# Fitting a nanobody to an Enterococcus helicase

A protein surface that mixes nonpolar side chains with charged ones poses a chemical problem: a binder has to cover the greasy parts without leaving a charge cut off from both water and a partner. The site considered here, on a helicase from Enterococcus, is such a surface, and the binder is a nanobody.

Target sequence, possibly a single domain: MKKVIVQYGGVSLNRLCQQLEENQIHLNAYANQLLRHPQLSLSADKQRAACVIVPLKELGLPQGGSLTEIFAAAPSYGLTCCTLEMALHFRLSYRQLANSTGLKSQGKAPAAAITIASVPLEKTDDFPKGFYVRRIDGVDWLRGYTCDARHQFAPDDLFLFQRRDPLSERLN

Starting nanobody: EVQLVESGGGLVQAGGSLRLFCAASGFISSDTLAAWLRQAPGKRREWVALISPDGRAKYADSVKDRFTISRDNAKNTVSLQMNSLKPEDTAIYFCARWLGLVKVLWGQGTQVTVSS

In silico complex, binder last:
């Protein structure tokens, strides 16, 4: 697991989108759907979260799993979902992704992609579940993704989770 | 609304077996992930076994080859066969069903105590 501090909050959506453009971070259509959603929530105050980038095999999923299985496994490791706002700030601050080619992998997440675990805005599988990030041919992307209940993530696929508050863990 | 009720817990000597049973008080779609989790004193709740709607099971390394999760979609039940029990398996065992990606229905738990 790789530890990352995500600073977020206190920035309007318009300013965040302007920062993405200023930093030449590209968006796909699914990312734009997420950004336009009326339930997208932003924090008024600056905050920080202790997060981890974790391959699925380190969540007890040596053969990977579905998105539901990933979210079911994470609490056993002291992890909980991020927010969509955190994904925007994470992309702006985390520029260390390994470059990949533009060639499509057969329905799998590209190498060195990181999926930001977040609670979906909609229950339907044809609306994006959240963001993932990658770097393709020198271009940084913040992308939305869809998946259904049968989709299987690979054991080396990377997810960003936030660490749970230690006080909350004692109450479980 | 719908409640999950665990049964089959108790006191057993090391090397023994128990079968845990989980029943729902009402309708839950059979197209849901089901699981058993456990919480030992002073530890976080950890997943033990997961079972997909199509019957594929996944196990935590600590229980692999000793525990078997199964589901009966017609009766809407989930069970956990626990063989070769060890004192380290002592915990409260919880049944869980996913009603969506993040919405989870929990049982109240059943105590399993394994004496040496």
């Amino acid at each position: 697991m790789k530890k990352v501090i995500v600073q977020y909050g206190g920035v309007s959506l318009n300013r965040l989108c302007q920062q993405l453009e200023e930093n030449q971070i590209h968006l796909n259509a699914y990312a734009n759907q997420l950004l336009r959603h009326p339930q997208l929530s932003l924090s008024a105050d600056k905050q920080r979260a202790a997060c981890v980038i974790v391959p699925l095999k380190e969540l007890g999923l040596p053969q990977g799993g579905s998105l539901t299985e990933i979210f079911a496994a994470a609490p056993s490791y002291g992890l909980t979902c991020c927010t969509l706002e955190m994904a925007l700030h994470f992309r702006l601050s985390y520029r260390q992704l390994a470059n990949s080619t533009g060639l499509k992998s057969q329905g799998k997440a590209p190498a060195a992609a990181i999926t930001i675990a977040s609670v979906p805005l909609e229950k339907t599988d044809d609306f994006p579940k959240g963001f993932y990030v990658r770097r393709i041919d020198g271009v940084d992307w913040l992308r939305g993704y869809t998946c259904d209940a049968r989709h299987q993530f690979a054991p080396d696929d990377l997810f960003l989770f936030q660490r749970r508050d230690p006080l909350s863990e004692r109450l479980n | 609304e719908v409640q999950l009720v665990e049964s089959g817990g108790g006191l057993v000597q090391a090397g023994g077996s128990l079968r845990l049973f989980c029943a729902a008080s009402g309708f839950i779609s059979s197209d849901t992930l089901a699981a058993w989790l456990r919480q030992a004193p002073g530890k976080r709740r950890e997943w033990v076994a997961l079972i997909s709607p199509d019957g594929r099971a996944k196990y935590a390394d600590s229980v692999k080859d000793r525990f078997t999760i199964s589901r009966d979609n017609a009766k809407n039940t989930v069970s956990l066969q626990m063989n070769s029990l060890k004192p380290e398996d002592t915990a409260i065992y919880f049944c869980a069903r996913w009603l969506g990606l993040v919405k989870v229905l929990w049982g109240q738990g059943t105590q399993v105590t394994v004496s040496s």

All structures and outcomes here come from computer prediction, with nothing measured in a lab. Residues are numbered sequentially along each chain, not by an antibody scheme. Each mutant is made from the best design so far and compared with it.

## Mutant 1

Q: What happens with W98I and V102G, both in the nanobody's CDR3 loop?

A: The modelled interaction gets far weaker, and both are dropped. W98 originally lies against target T68 and A72, and V102 against target F71 and V119. The mutant cannot be placed reliably. Lost nonpolar bulk is a likely cause, though neither mutation is isolated.

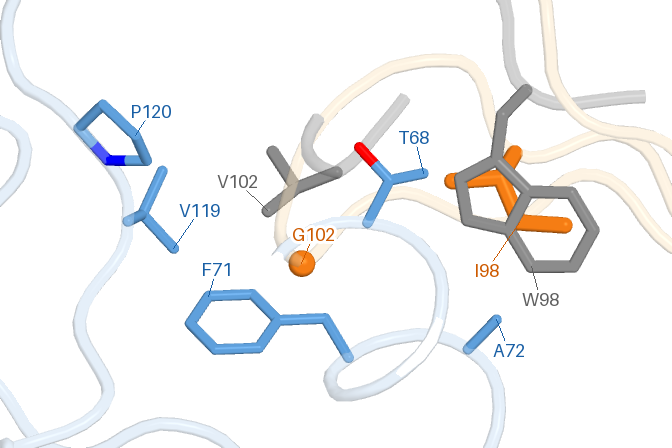
W98I and V102G, with old side chains gray, new ones orange, and target T68, F71, A72, V119 and P120 blue. Dashes in these pictures mark polar contacts in a single prediction; the description keeps to bonds found in a majority of the models.

## Mutant 2

Q: How does the design respond to L33Q in CDR1 with R56A in CDR2?

A: It ranks far worse, so neither stays. L33 rests on target T68 and E69, while R56 only grazes target Q152. No dependable complex emerges afterward. Making position 33 polar may spoil its packing, but losing the arginine could also matter.

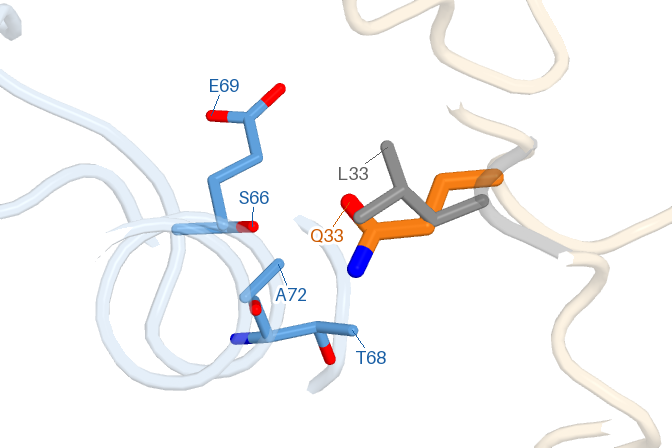
L33Q, overlaid on the earlier design's pose, with target S66, T68, E69 and A72.

## Mutant 3

Q: What does K58H do in CDR2?

A: The ranking is essentially unchanged, and the starting design stays. K58 lies against target E69. Histidine keeps that contact, adds a hydrogen bond to it and reaches target L61. Meanwhile, binder R44 loses touch with target G78, and binder L50 with E69, so gains and losses may cancel.

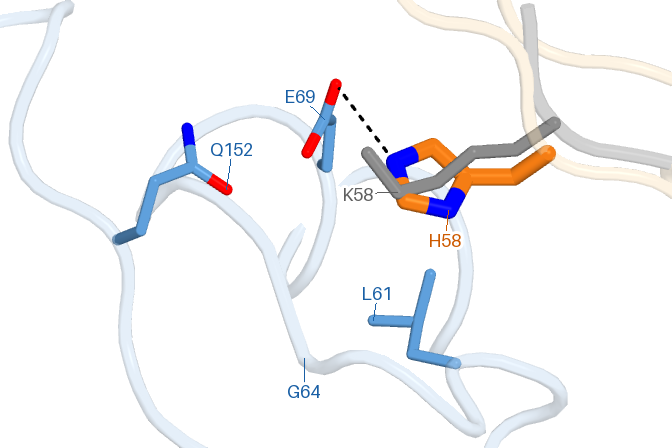
K58H with target L61, G64, E69 and Q152.

## Mutant 4

Q: How does L33K fare in CDR1?

A: It ranks far worse and is discarded. Leucine's contacts with target T68 and E69 give way to an uncertain placement. Lysine might seem a natural partner for glutamate, but leucine probably covers the carbon portions of these residues, a job that suits a charged side chain poorly.

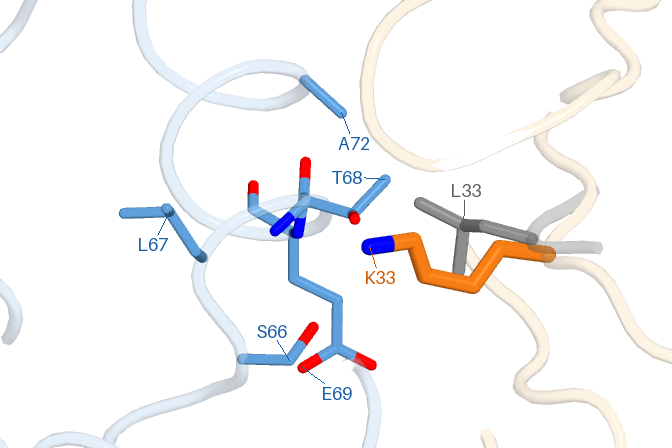
L33K, overlaid on the earlier design's pose, with target T68, E69, A72 and their neighbours.

## Mutant 5

Q: What about an aromatic ring there, L33F?

A: The modelled interaction becomes much weaker, and leucine stays. The mutant has no trustworthy fit against target T68 and E69. Phenylalanine is nonpolar but larger and flatter than leucine, which suggests that shape matters here too.

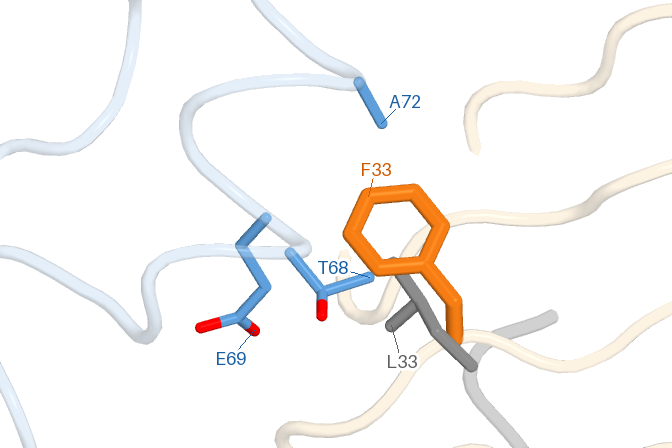
L33F with target T68, E69 and A72.

## Mutant 6

Q: What follows from L50P and R56T in CDR2?

A: The pair ranks far worse and is dropped. L50 had touched target E69 and R56 had brushed target Q152, but the new contacts cannot be read with confidence. Proline removes a backbone hydrogen-bond donor and may distort the strand, although the threonine's share is unknown.

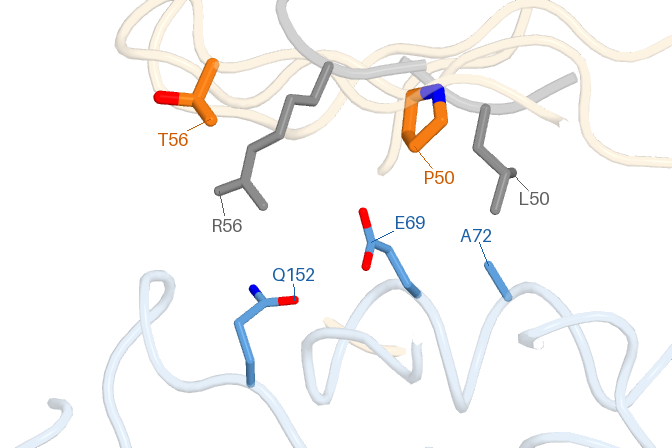
L50P and R56T with target E69, A72 and Q152.

## Mutant 7

Q: How do L33H in CDR1 and V102L in CDR3 perform together?

A: The modelled interaction gets weaker, and neither is kept. L33 had met target T68 and E69, and V102 target F71 and V119. The mutant's position is unresolved. A polar ring at 33 or extra bulk at 102 could each disturb the fit.

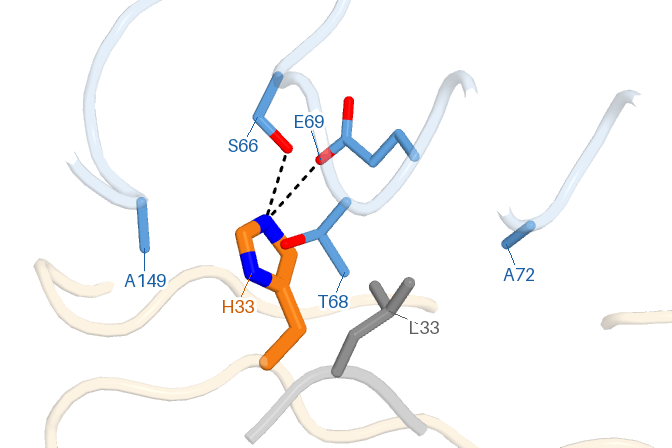
L33H with target S66, T68, E69, A72 and A149.

## Mutant 8

Q: What is the effect of a shorter CDR1 side chain, L33V?

A: The mutant ranks far worse and is set aside. No convincing complex is predicted. Valine is nonpolar, but it branches closer to the backbone and may not reach target T68 and E69 as leucine does.

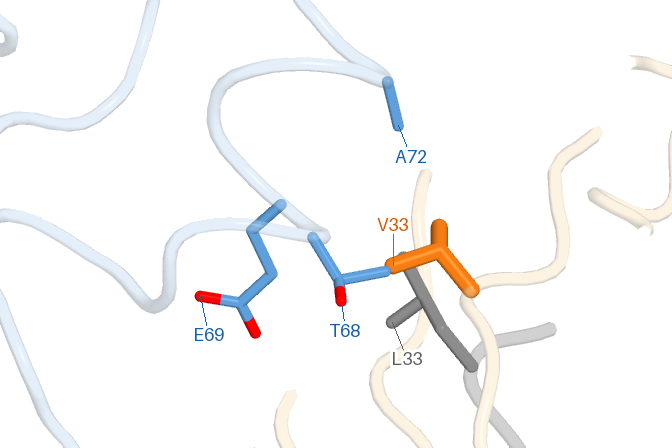
L33V with target T68, E69 and A72.

## Mutant 9

Q: What does G100D do in CDR3?

A: The modelled interaction gets stronger, making this the best design so far. Glycine had skimmed target T68, whereas aspartate makes light contact with target K123. Attraction between opposite charges may help, but so marginal a contact is thin evidence.

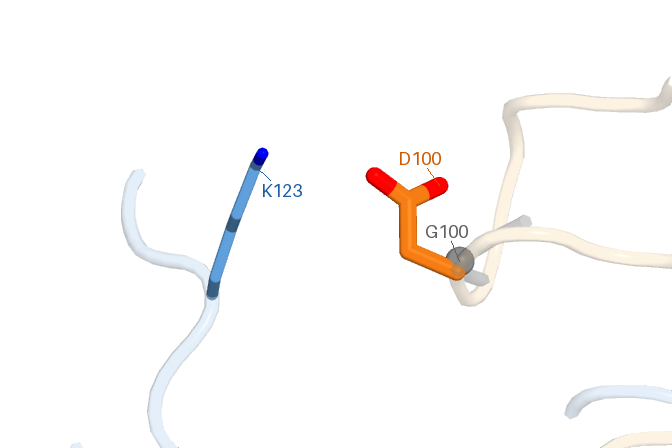
G100D with target K123.

## Mutant 10

Q: How does K58H fare when paired with its CDR2 neighbour Y59V?

A: This mutant ranks better, and both mutations join G100D. In the preceding design, K58 touches target L61 and forms a salt bridge with target E69. H58 keeps the L61 contact and hydrogen-bonds to E69. Y59 had grazed target G60, while V59 has no lasting contact.

Elsewhere, binder R56 gains a hydrogen bond to target Q152, and binder D100 a salt bridge with target K123. Since K58H alone was neutral earlier, the gain could come from Y59V or from the combination.

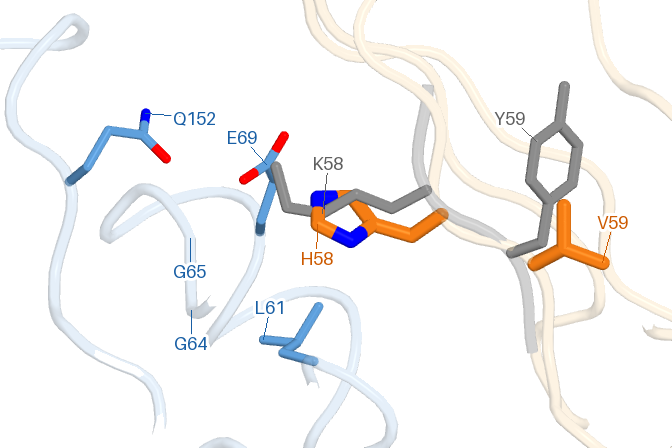
K58H and Y59V with target L61, G64, G65, E69 and Q152.

## Mutant 11

Q: What comes of L50V in CDR2 with L101Y in CDR3?

A: The modelled interaction gets far weaker, so both leucines remain. L50 lightly touches target L61, E69 and A72, while L101 nestles among target L67, T68, F71 and P120. The mutant finds no reliable seat. That largely nonpolar patch may not accommodate tyrosine, though shortening residue 50 could also contribute.

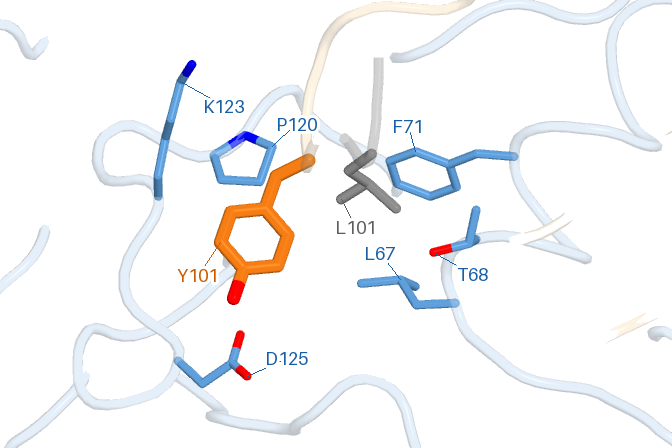
L101Y, overlaid on the earlier design's pose, with target L67, T68, F71, P120, K123 and D125.

## Mutant 12

Q: What happens with D54E in CDR2?

A: It ranks worse and is not kept. D54 has no persistent target contact, whereas the longer glutamate reaches target R150 and forms a salt bridge. The contacts do not explain the decline, and they show that an added salt bridge need not improve a design.

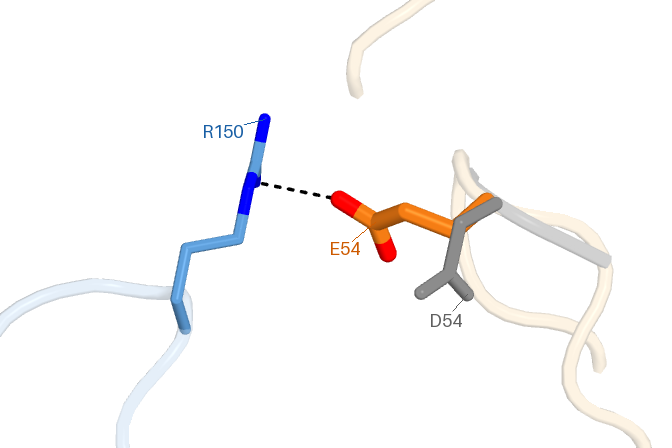
D54E with target R150.

## Mutant 13

Q: How does L50G in CDR2 combine with L101F in CDR3?

A: The combination ranks far worse and is discarded. Its placement is too uncertain to interpret. Glycine removes the side chain near target L61, E69 and A72, and phenylalanine may crowd the patch around target L67 and F71. Either could be responsible.

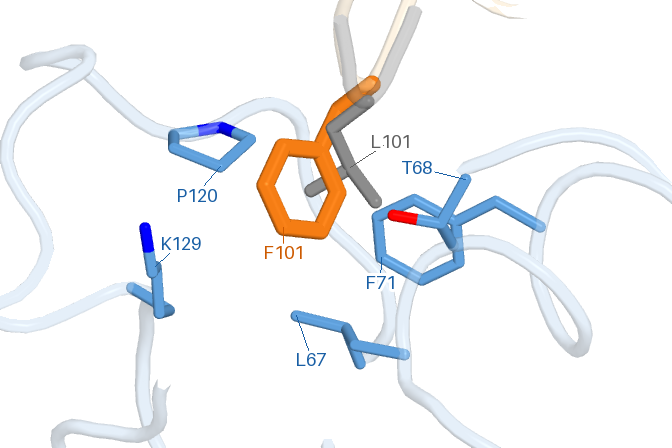
L101F with target L67, T68, F71, P120 and K129.

## Mutant 14

Q: What does S52F do in CDR2?

A: It makes the modelled interaction far weaker, and serine stays. S52 only just reaches target E69, and the mutant yields no credible arrangement. A large ring may crowd that glutamate or shield it from water and polar partners.

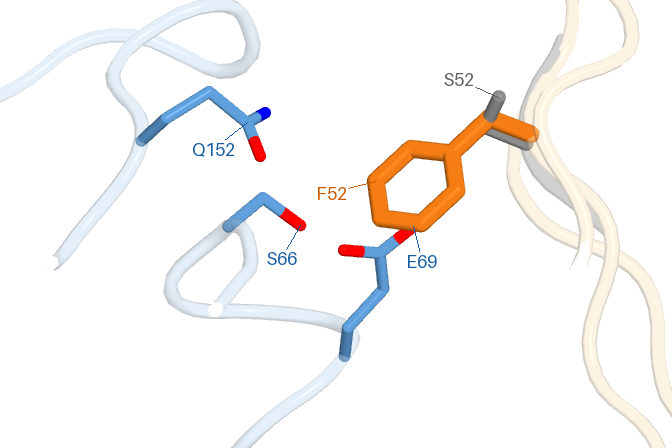
S52F, overlaid on the earlier design's pose, with target S66, E69 and Q152.

## Mutant 15

Q: What follows from removing a methyl group in CDR1, A34G?

A: The design ranks better, and A34G is carried forward. Neither residue makes sustained contact with the target, and binder D100 loses its salt bridge with target K123, so contacts do not account for the gain. Glycine might let the backbone beside binder L33 settle differently.

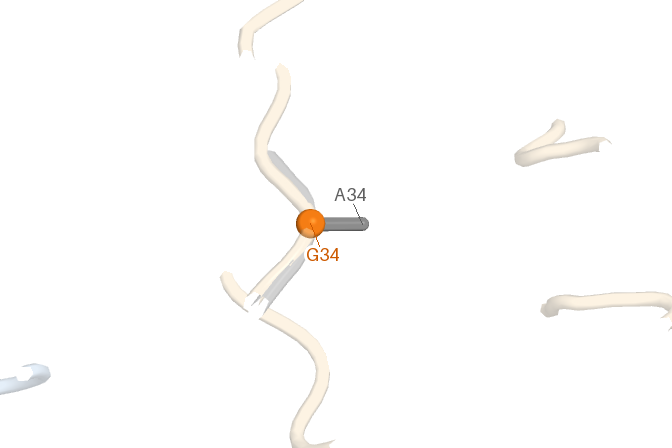
A34G, with no target residue close enough to be drawn.

## Mutant 16

Q: How does L101H fare in CDR3?

A: The modelled interaction weakens, so leucine is retained. Histidine preserves the contacts with target L67, F71 and P120, and swaps packing against target T68 for a hydrogen bond. That bond may not repay the cost of putting a polar ring in greasy surroundings.

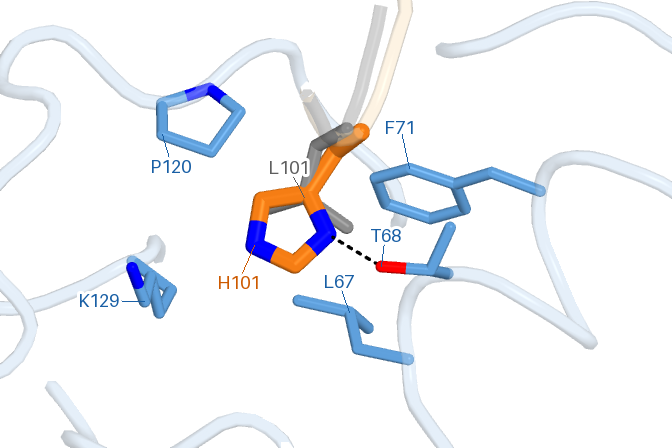
L101H with target L67, T68, F71, P120 and K129.

## Mutant 17

Q: What is the result of R56Y in CDR2 with W98K in CDR3?

A: The mutant ranks far worse, and neither mutation is adopted. By now R56 forms a salt bridge with target E69, while W98 still covers target T68 and A72. The new complex is poorly defined. Losing either the charge pair or the broad aromatic surface could explain this.

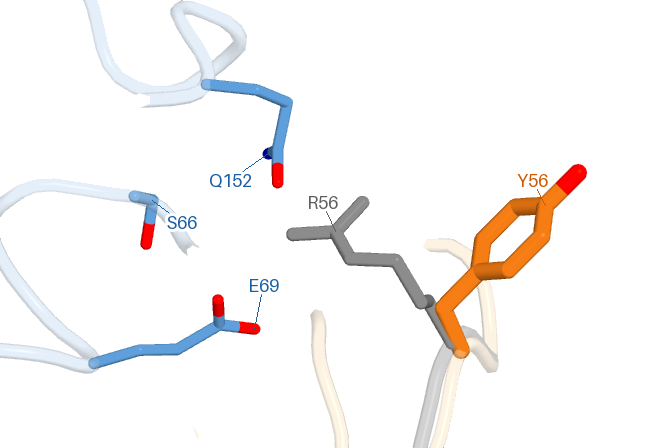
R56Y, overlaid on the earlier design's pose, with target S66, E69 and Q152.

## The resulting design

The best design overall carries A34G, K58H, Y59V and G100D. It ranks far better than the start, and its interface is predicted with confidence.

Final nanobody: EVQLVESGGGLVQAGGSLRLFCAASGFISSDTLGAWLRQAPGKRREWVALISPDGRAHVADSVKDRFTISRDNAKNTVSLQMNSLKPEDTAIYFCARWLDLVKVLWGQGTQVTVSS

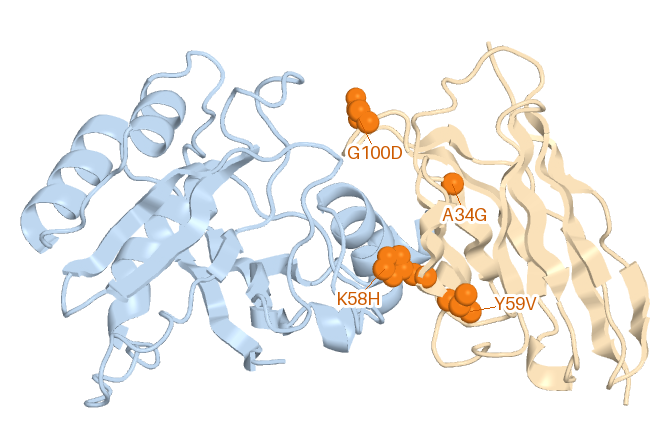
The whole final complex, with the target pale blue, the binder pale orange and the side chains that differ from the start as orange spheres.

## What this target wants from a binder

The predictions favor closely fitted nonpolar side chains at the centre. Binder L33 covers target T68 and E69, W98 covers target T68 and A72, L101 sits among target L67, T68, F71 and P120, and V102 meets target V119. The case for leucine is clearest at 33, where charged, aromatic and shorter replacements each rank far worse alone. At 101, leucine outranks histidine. Evidence for keeping W98, V102 and L50 comes only from paired mutations.

Around that centre, the favored design supplies polar partners. Target E69, which binder L50 also touches, receives a salt bridge from R56 and a hydrogen bond from H58. In the binder's framework, R44 pairs with target E169, W47 lies against target G60 and A73, and both hydrogen-bond with target S76, although neither was varied.

The predictions also favor binder D100, G34 and the H58–V59 pair, even though positions 34, 59 and 100 make little or no direct contact. They argue against replacing L33, putting a polar ring at 101 or a bulky ring at 52, and lengthening D54 to glutamate for the sake of a salt bridge.